Interviewer: The target is the ribosome-associated translation inhibitor RaiA from a Deltaproteobacteria bacterium, or possibly one domain of it: MKLSVTFRHLETDRAVKQYIQEKVKKLEKYMMNPKEGHVVLSVEKFLHSAEMTMVGDGMTYISEGKDRDLYTAIDQMVEKMDRQIREKREKGKRKNLSQRRKKAKPVE

The starting design is a 69-residue minibinder: SIEEWIRREAKRYRREYERTGDPKYRSIAIQLKFFIGSARAEAVERGESLEEVLERRLPELEEYLKELQ

Folding the sequences together gives this model.
């Protein structure tokens, strides 16, 4: 997956970028066709925000974490994204099973 | 300069993180760098020097650091 990290009006940091890359890599294993991910980091009066948009499997996922601690905000962002991906994957499995049942319609 | 002082503090906290493994120090170090970046963005927007903006914002930073004690 192609991942970009934007430090919005902030100085870039290699360790923070690496932390995000490692956490996001774990998300990829739950997607069949991950394409792109974009993370935006920002701060207002020491309240950090980490927002992620991820595109894959024909869907777009958005999550956000906020905290006084940057790494906590990143963890929240990743956890919320992980939940969304897993929930939509489970819905897809149920939909596919239902469609298989419908193709065998009785004729009268 | 205020920038140099903040960068020395960020390096000091980074070294404390490396020595102790305590993630609080890692968080403080990055927050200090972000403070400079935010001030630089304001300086560009307002047509001011970075040092002018840092001097204006310094009380804010000092208050923040006290809260972490």
């Amino acid at each position: 997956m192609k991942l970009s990290v934007t430090f919005r009006h902030l100085e870039t940091d290699r360790a923070v970028k690496q932390y995000i890359q490692e956490k996001v890599k774990k998300l990829e294993k739950y997607m069949m066709n991950p394409k792109e991910g974009h993370v935006v980091l920002s701060v207002e009066k020491f309240l950090h925000s980490a927002e992620m948009t991820m595109v894959g499997d024909g869907m777009t996922y958005i999550s956000e974490g906020k905290d006084r601690d940057l790494y906590t905000a990143i963890d929240q962002m990743v956890e919320k994204m992980d939940r969304q991906i897993r929930e939509k994957r489970e819905k897809g499995k149920r939909k596919n099973l239902s469609q298989r049942r419908k193709k065998a319609k009785p004729v009268e | 300069s205020i920038e140099e002082w903040i960068r020395r503090e960020a390096k000091r906290y980074r070294r404390e993180y490396e020595r102790t493994g305590d993630p609080k120090y890692r968080s403080i170090a990055i927050q200090l760098k972000f403070f400079i970046g935010s001030a630089r963005a304001e300086a560009v927007e307002r047509g001011e020097s970075l040092e002018e903006v840092l001097e204006r914002r310094l009380p804010e930073l000092e208050e923040y650091l006290k809260e972490l004690q």

How does it sit?

Designer: Every structure and binding effect here comes from computation, with nothing measured. The binder's second helix does most of the work. Its F34 nestles among the target's F7, L10, H48 and L70, and its I30 lies against D13, V16 and L70. The binder's F35, L61 and Y64 gather around the target's F46. Salt bridges join the binder's R7, K33 and E67 to the target's E11, D13 and R68, respectively.

Interviewer: Each step swaps binder residues in the reference, the best design so far. What does Q31→S/E62→L do?

Designer: It outperforms the start in silico and becomes the reference. Q31, in helix 2, rested on the target's H48 and hydrogen-bonded to its R68 backbone, whereas serine only grazes H48. The binder's Y64 now bonds to that backbone, and its E60 reaches the target's F46. Position 62 has no lasting contact either way. A smaller residue 31 may let helix 3 settle closer, but the swaps' effects can't be separated.

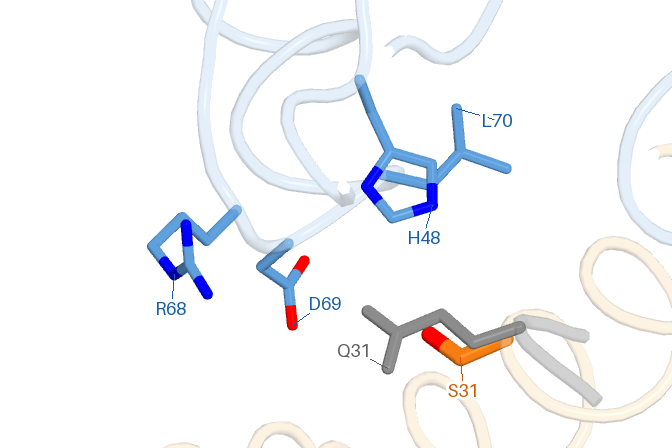
Q31→S near the target's H48, R68, D69 and L70, with the old side chain gray, the new one orange and target residues blue. These views use one predicted model apiece and draw its polar contacts as dashes; the description keeps to bonds found in a majority of the models.

Interviewer: And L32→A?

Designer: Predicted affinity is higher, so it stays. Neither leucine nor alanine keeps in touch with the target from this helix 2 position, which leaves the gain unexplained by contacts.

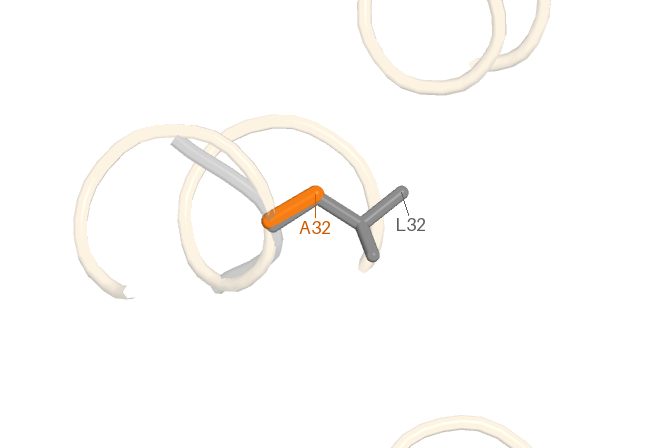
L32→A, with no target residue near enough to draw.

Interviewer: What about S38→D/Y64→F?

Designer: Predicted binding is weaker, and the reference stands. S38, in helix 2, shared a backbone-to-backbone hydrogen bond with the target's H9; aspartate lies against V43 instead. Phenylalanine at 64 still leans on the target's F46 and R68 but, lacking a hydroxyl, gives up the bond to R68's backbone. Either change could be responsible.

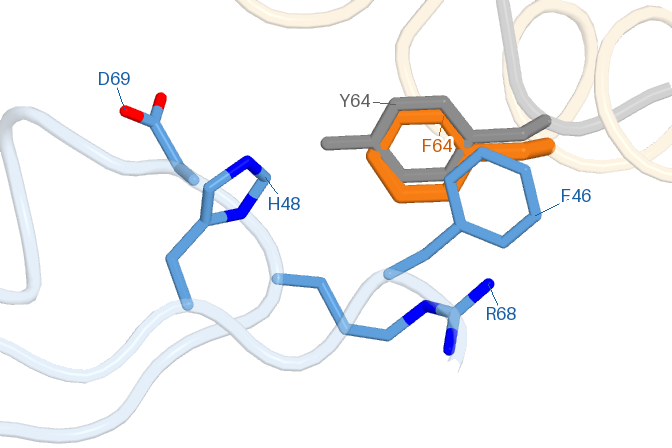
Y64→F beside the target's F46, H48, R68 and D69.

Interviewer: And S38→D alongside another swap, I30→V/S38→D?

Designer: This also underperforms in silico and is dropped. Valine keeps isoleucine's target partners, D13, V16 and L70, with one carbon fewer. Aspartate again trades the target's H9 for V43, and the binder's K33 loses its touch on E11 and its bond to T12's backbone. Aspartate is the common suspect, perhaps because a charge suits a greasy valine poorly, but it never appears alone.

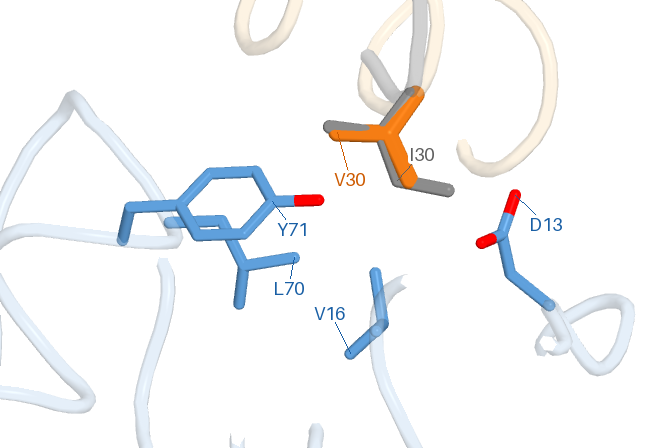
I30→V among the target's D13, V16, L70 and Y71.

Interviewer: How does S38→Y fare?

Designer: It is predicted to be neutral, so serine stays. The bond to the target's H9 goes, but tyrosine spreads across V43, E44 and K45 and bonds to K45's backbone. The binder's K33 also gains a salt bridge to the target's E11. These gains may offset the loss, and the H9 bond appears dispensable.

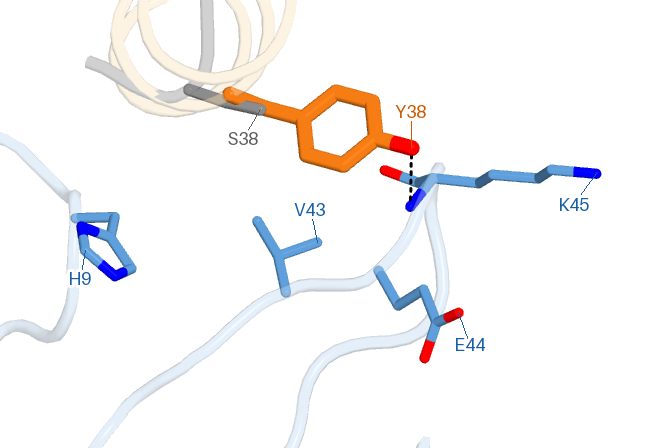
S38→Y with the target's H9, V43, E44 and K45.

Interviewer: What happens with S27→W?

Designer: Predicted affinity is far lower, and the swap is discarded. Serine, in helix 2, hydrogen-bonded to the target's D69. Tryptophan presses against R68 and D69 and bonds to R68's backbone instead. I infer that this spot suits a small hydroxyl facing the carboxylate better than a bulky ring.

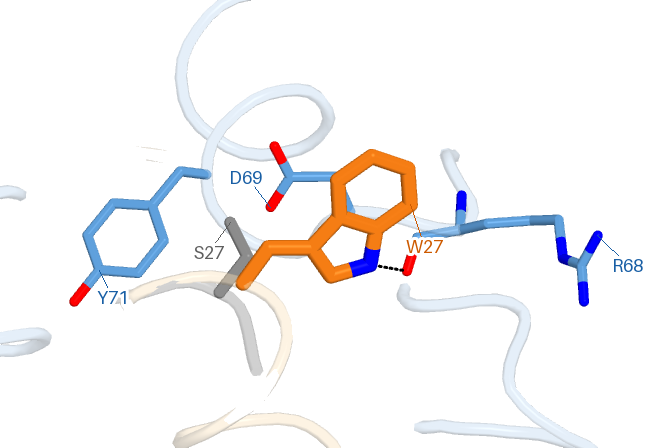
S27→W against the target's R68, D69 and Y71.

Interviewer: And next door, I28→K?

Designer: That design is more likely to bind, by the model, and becomes the reference. Neither side chain holds a target contact. However, the binder's S31 now hydrogen-bonds to the target's H48, and the binder's L68, in a loop, meets the target's D69. The benefit looks indirect, possibly a shift in how the binder sits.

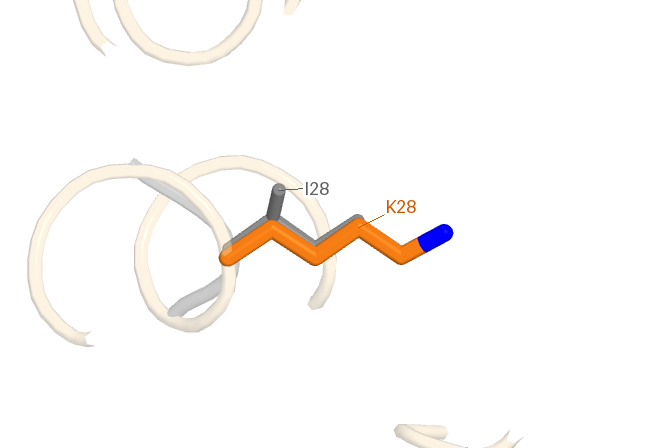
I28→K, with no target residue within drawing range.

Interviewer: What does K33→Y do?

Designer: It underperforms badly in silico, so lysine remains. From helix 2, lysine lay along the target's E11, bonded to T12's backbone and paired its charge with D13. With tyrosine, the model can't place the binder reliably, so there are no new contacts to interpret. A rigid ring may fit this acidic loop poorly.

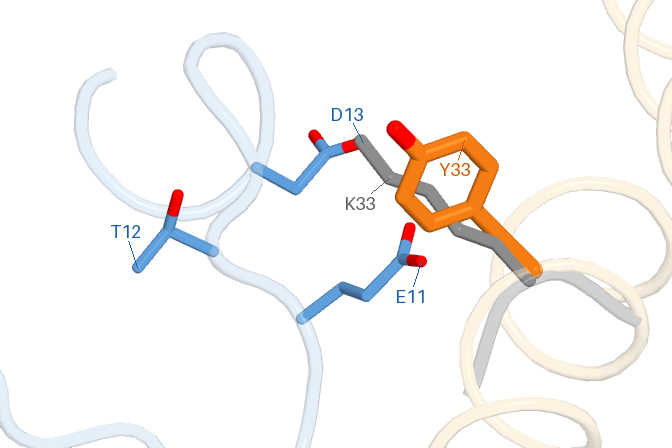
K33→Y, laid onto the earlier design's pose, by the target's E11, T12 and D13.

Interviewer: And F34→Y?

Designer: Predicted binding is much weaker, and we keep phenylalanine. Tyrosine retains the target's F7 and L10 but leaves H48 and L70 for E11, bonding to its backbone. The binder's S31, R40 and A41 also lose their respective links to H48, E11 and H9. The hydroxyl probably seeks a partner outside this largely nonpolar pocket, unsettling the surrounding interface.

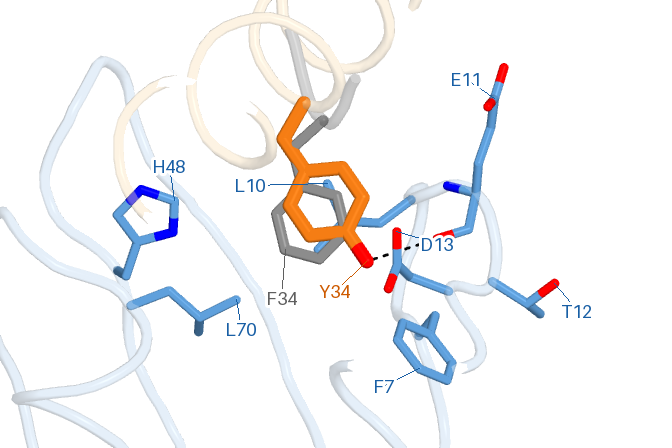
F34→Y amid the target's F7, L10, E11, T12, D13, H48 and L70.

Interviewer: How about S27→A/L68→P?

Designer: The pair is predicted to be strongly deleterious and isn't kept. Alanine touches the target's D69 but can't hydrogen-bond to it, and proline gives up leucine's contact with that same residue. The bonds from the binder's S31 to H48 and from its Y64 to R68's backbone vanish too. Loosening the hold on D69 is a plausible cause, though neither swap can be singled out.

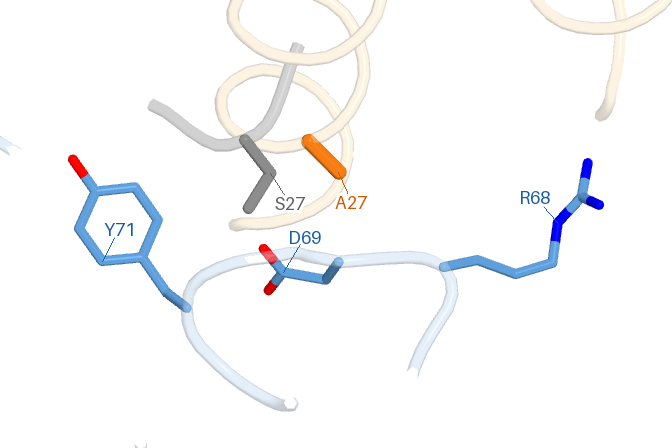
S27→A near the target's R68, D69 and Y71.

Interviewer: Over in helix 1, what about R7→E?

Designer: Predicted affinity falls, so the reference is unchanged. Arginine formed a salt bridge with the target's E11. Glutamate makes no lasting contact, and the binder's R40 loses its own bridge to E11. That fits an acidic partner favoring a positive neighbor.

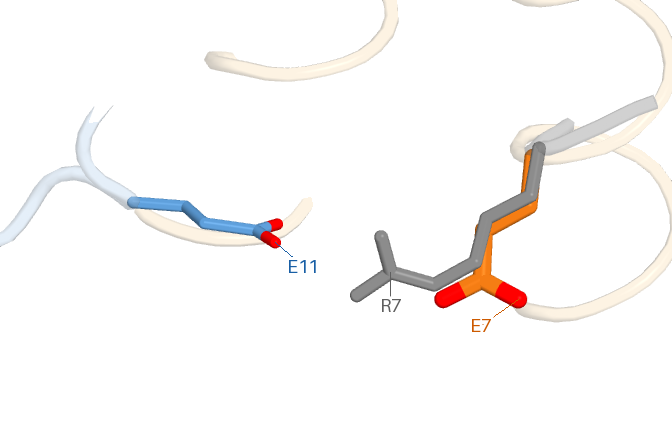
R7→E opposite the target's E11.

Interviewer: And R7→F/P59→K?

Designer: It is less likely to bind, by the model, and is set aside. Phenylalanine rests on the target's E11 without pairing with its charge. Position 59, in helix 3, stays off the target either way. The missing salt bridge would again explain things, though the proline swap may contribute.

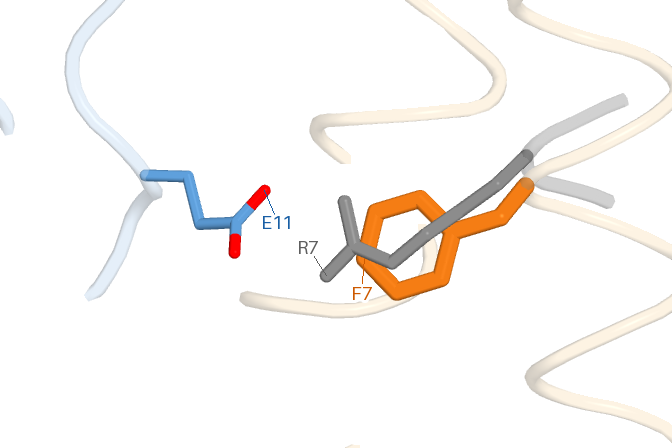
R7→F beside the target's E11.

Interviewer: What comes of E60→M?

Designer: Predicted binding is about the same, and glutamate stays. Both side chains lie against the target's F46 from helix 3, so the charge seems unnecessary. Elsewhere, the target's E11 gains a salt bridge from the binder's K33 and loses that from R40, while the binder's S31 lets go of H48.

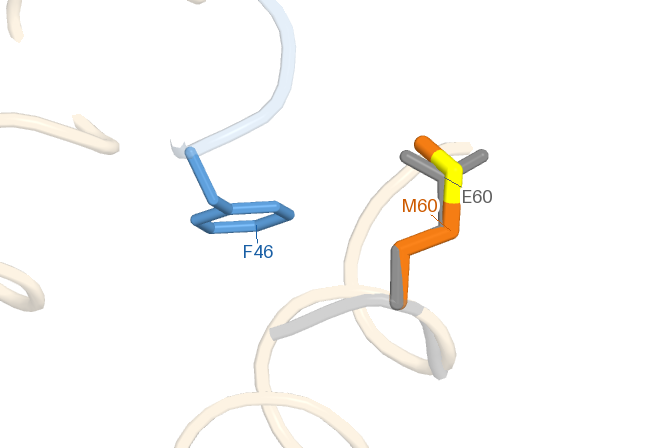
E60→M against the target's F46.

Interviewer: And K33→I?

Designer: In silico it performs on a par with the reference, which stands. Isoleucine keeps contact with the target's E11 but loses the T12 bond and D13 salt bridge, and the binder's R40 parts from E11. So lysine's charge looks optional, and tyrosine's trouble more likely came from its size or shape.

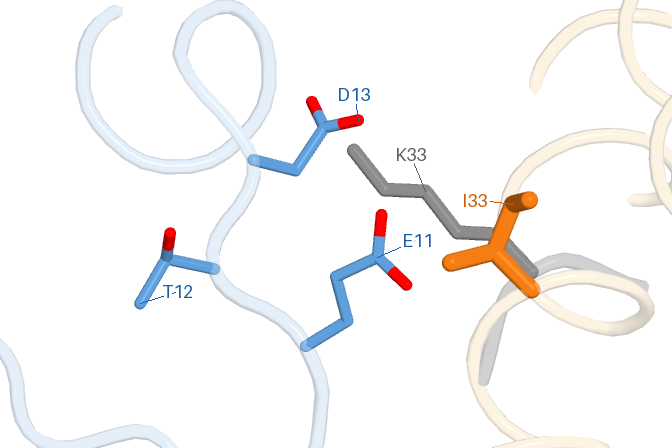
K33→I by the target's E11, T12 and D13.

Interviewer: What does R26→F/E60→L do?

Designer: Predicted affinity drops sharply, so neither is kept. Arginine, in helix 2, lay on the target's Y71. Phenylalanine turns to A15 and V16, while the binder's P23 meets Y71. Leucine at 60 only skims the target's F46. Arginine may suit an aromatic face, and branched leucine may lack the reach of glutamate or methionine, but the blame can't be divided.

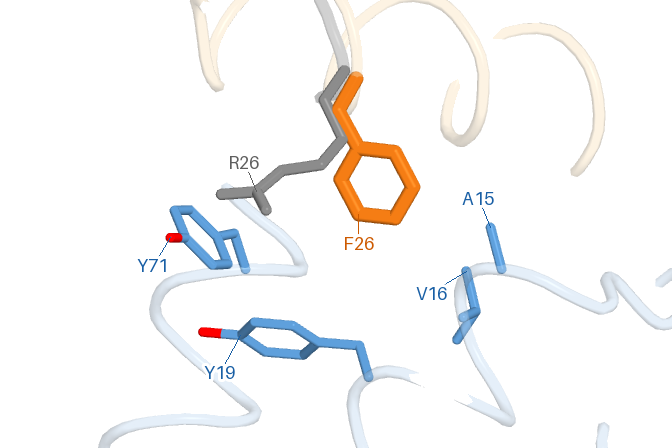
R26→F with the target's A15, V16, Y19 and Y71.

Interviewer: And A10→I/Y64→F?

Designer: This is predicted to be beneficial and becomes the reference. Position 10, in helix 1, has no stable target contact before or after. Phenylalanine at 64 keeps the target's F46 and R68 without the backbone bond, and the binder's S31 loses its bond to H48. The contacts don't explain the gain, and neither swap gets sole credit. The tyrosine hydroxyl does appear expendable, adding to the suspicion on S38→D earlier.

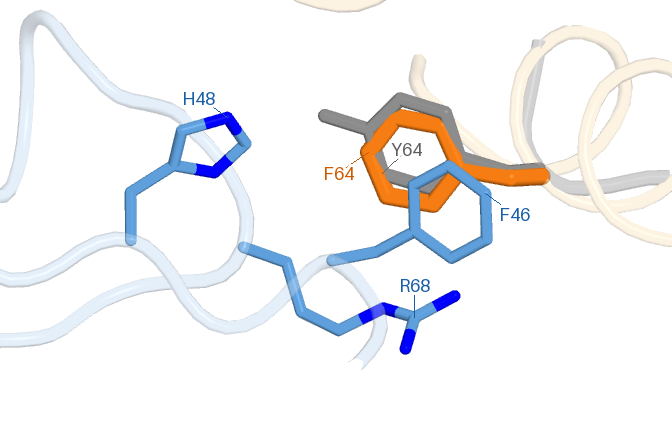
Y64→F next to the target's F46, H48 and R68.

Interviewer: Which design is best overall?

Designer: That one, carrying A10→I/I28→K/Q31→S/L32→A/E62→L/Y64→F. Its predicted binding is far stronger than the start's, and its interface is modelled with confidence. The sequence is: SIEEWIRREIKRYRREYERTGDPKYRSKAISAKFFIGSARAEAVERGESLEEVLERRLPELLEFLKELQ

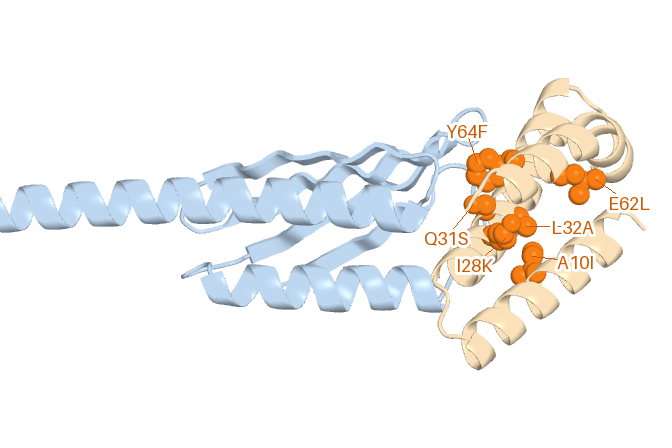
The whole final complex, with the target pale blue, the binder pale orange and side chains that differ from the start as orange spheres.

Interviewer: So what does this target want from a binder?

Designer: The predictions favor a nonpolar center: phenylalanine at binder position 34 in the pocket of F7, L10, H48 and L70, with I30 alongside. They keep the binder's F35, L61 and an aromatic residue 64 around the target's F46. At the edges, they favor arginine at 7 facing the target's E11 and serine at 27 facing D69. Less certainly, they support a small residue at 31 and retaining the binder's R26 and L68. Lysine or isoleucine serves at 33, and glutamate or methionine at 60.

They disfavor tyrosine at binder positions 33 or 34, tryptophan at 27, glutamate at 7 and probably aspartate at 38. Positions without target contacts matter as well: lysine at 28 and alanine at 32 each raise predicted affinity.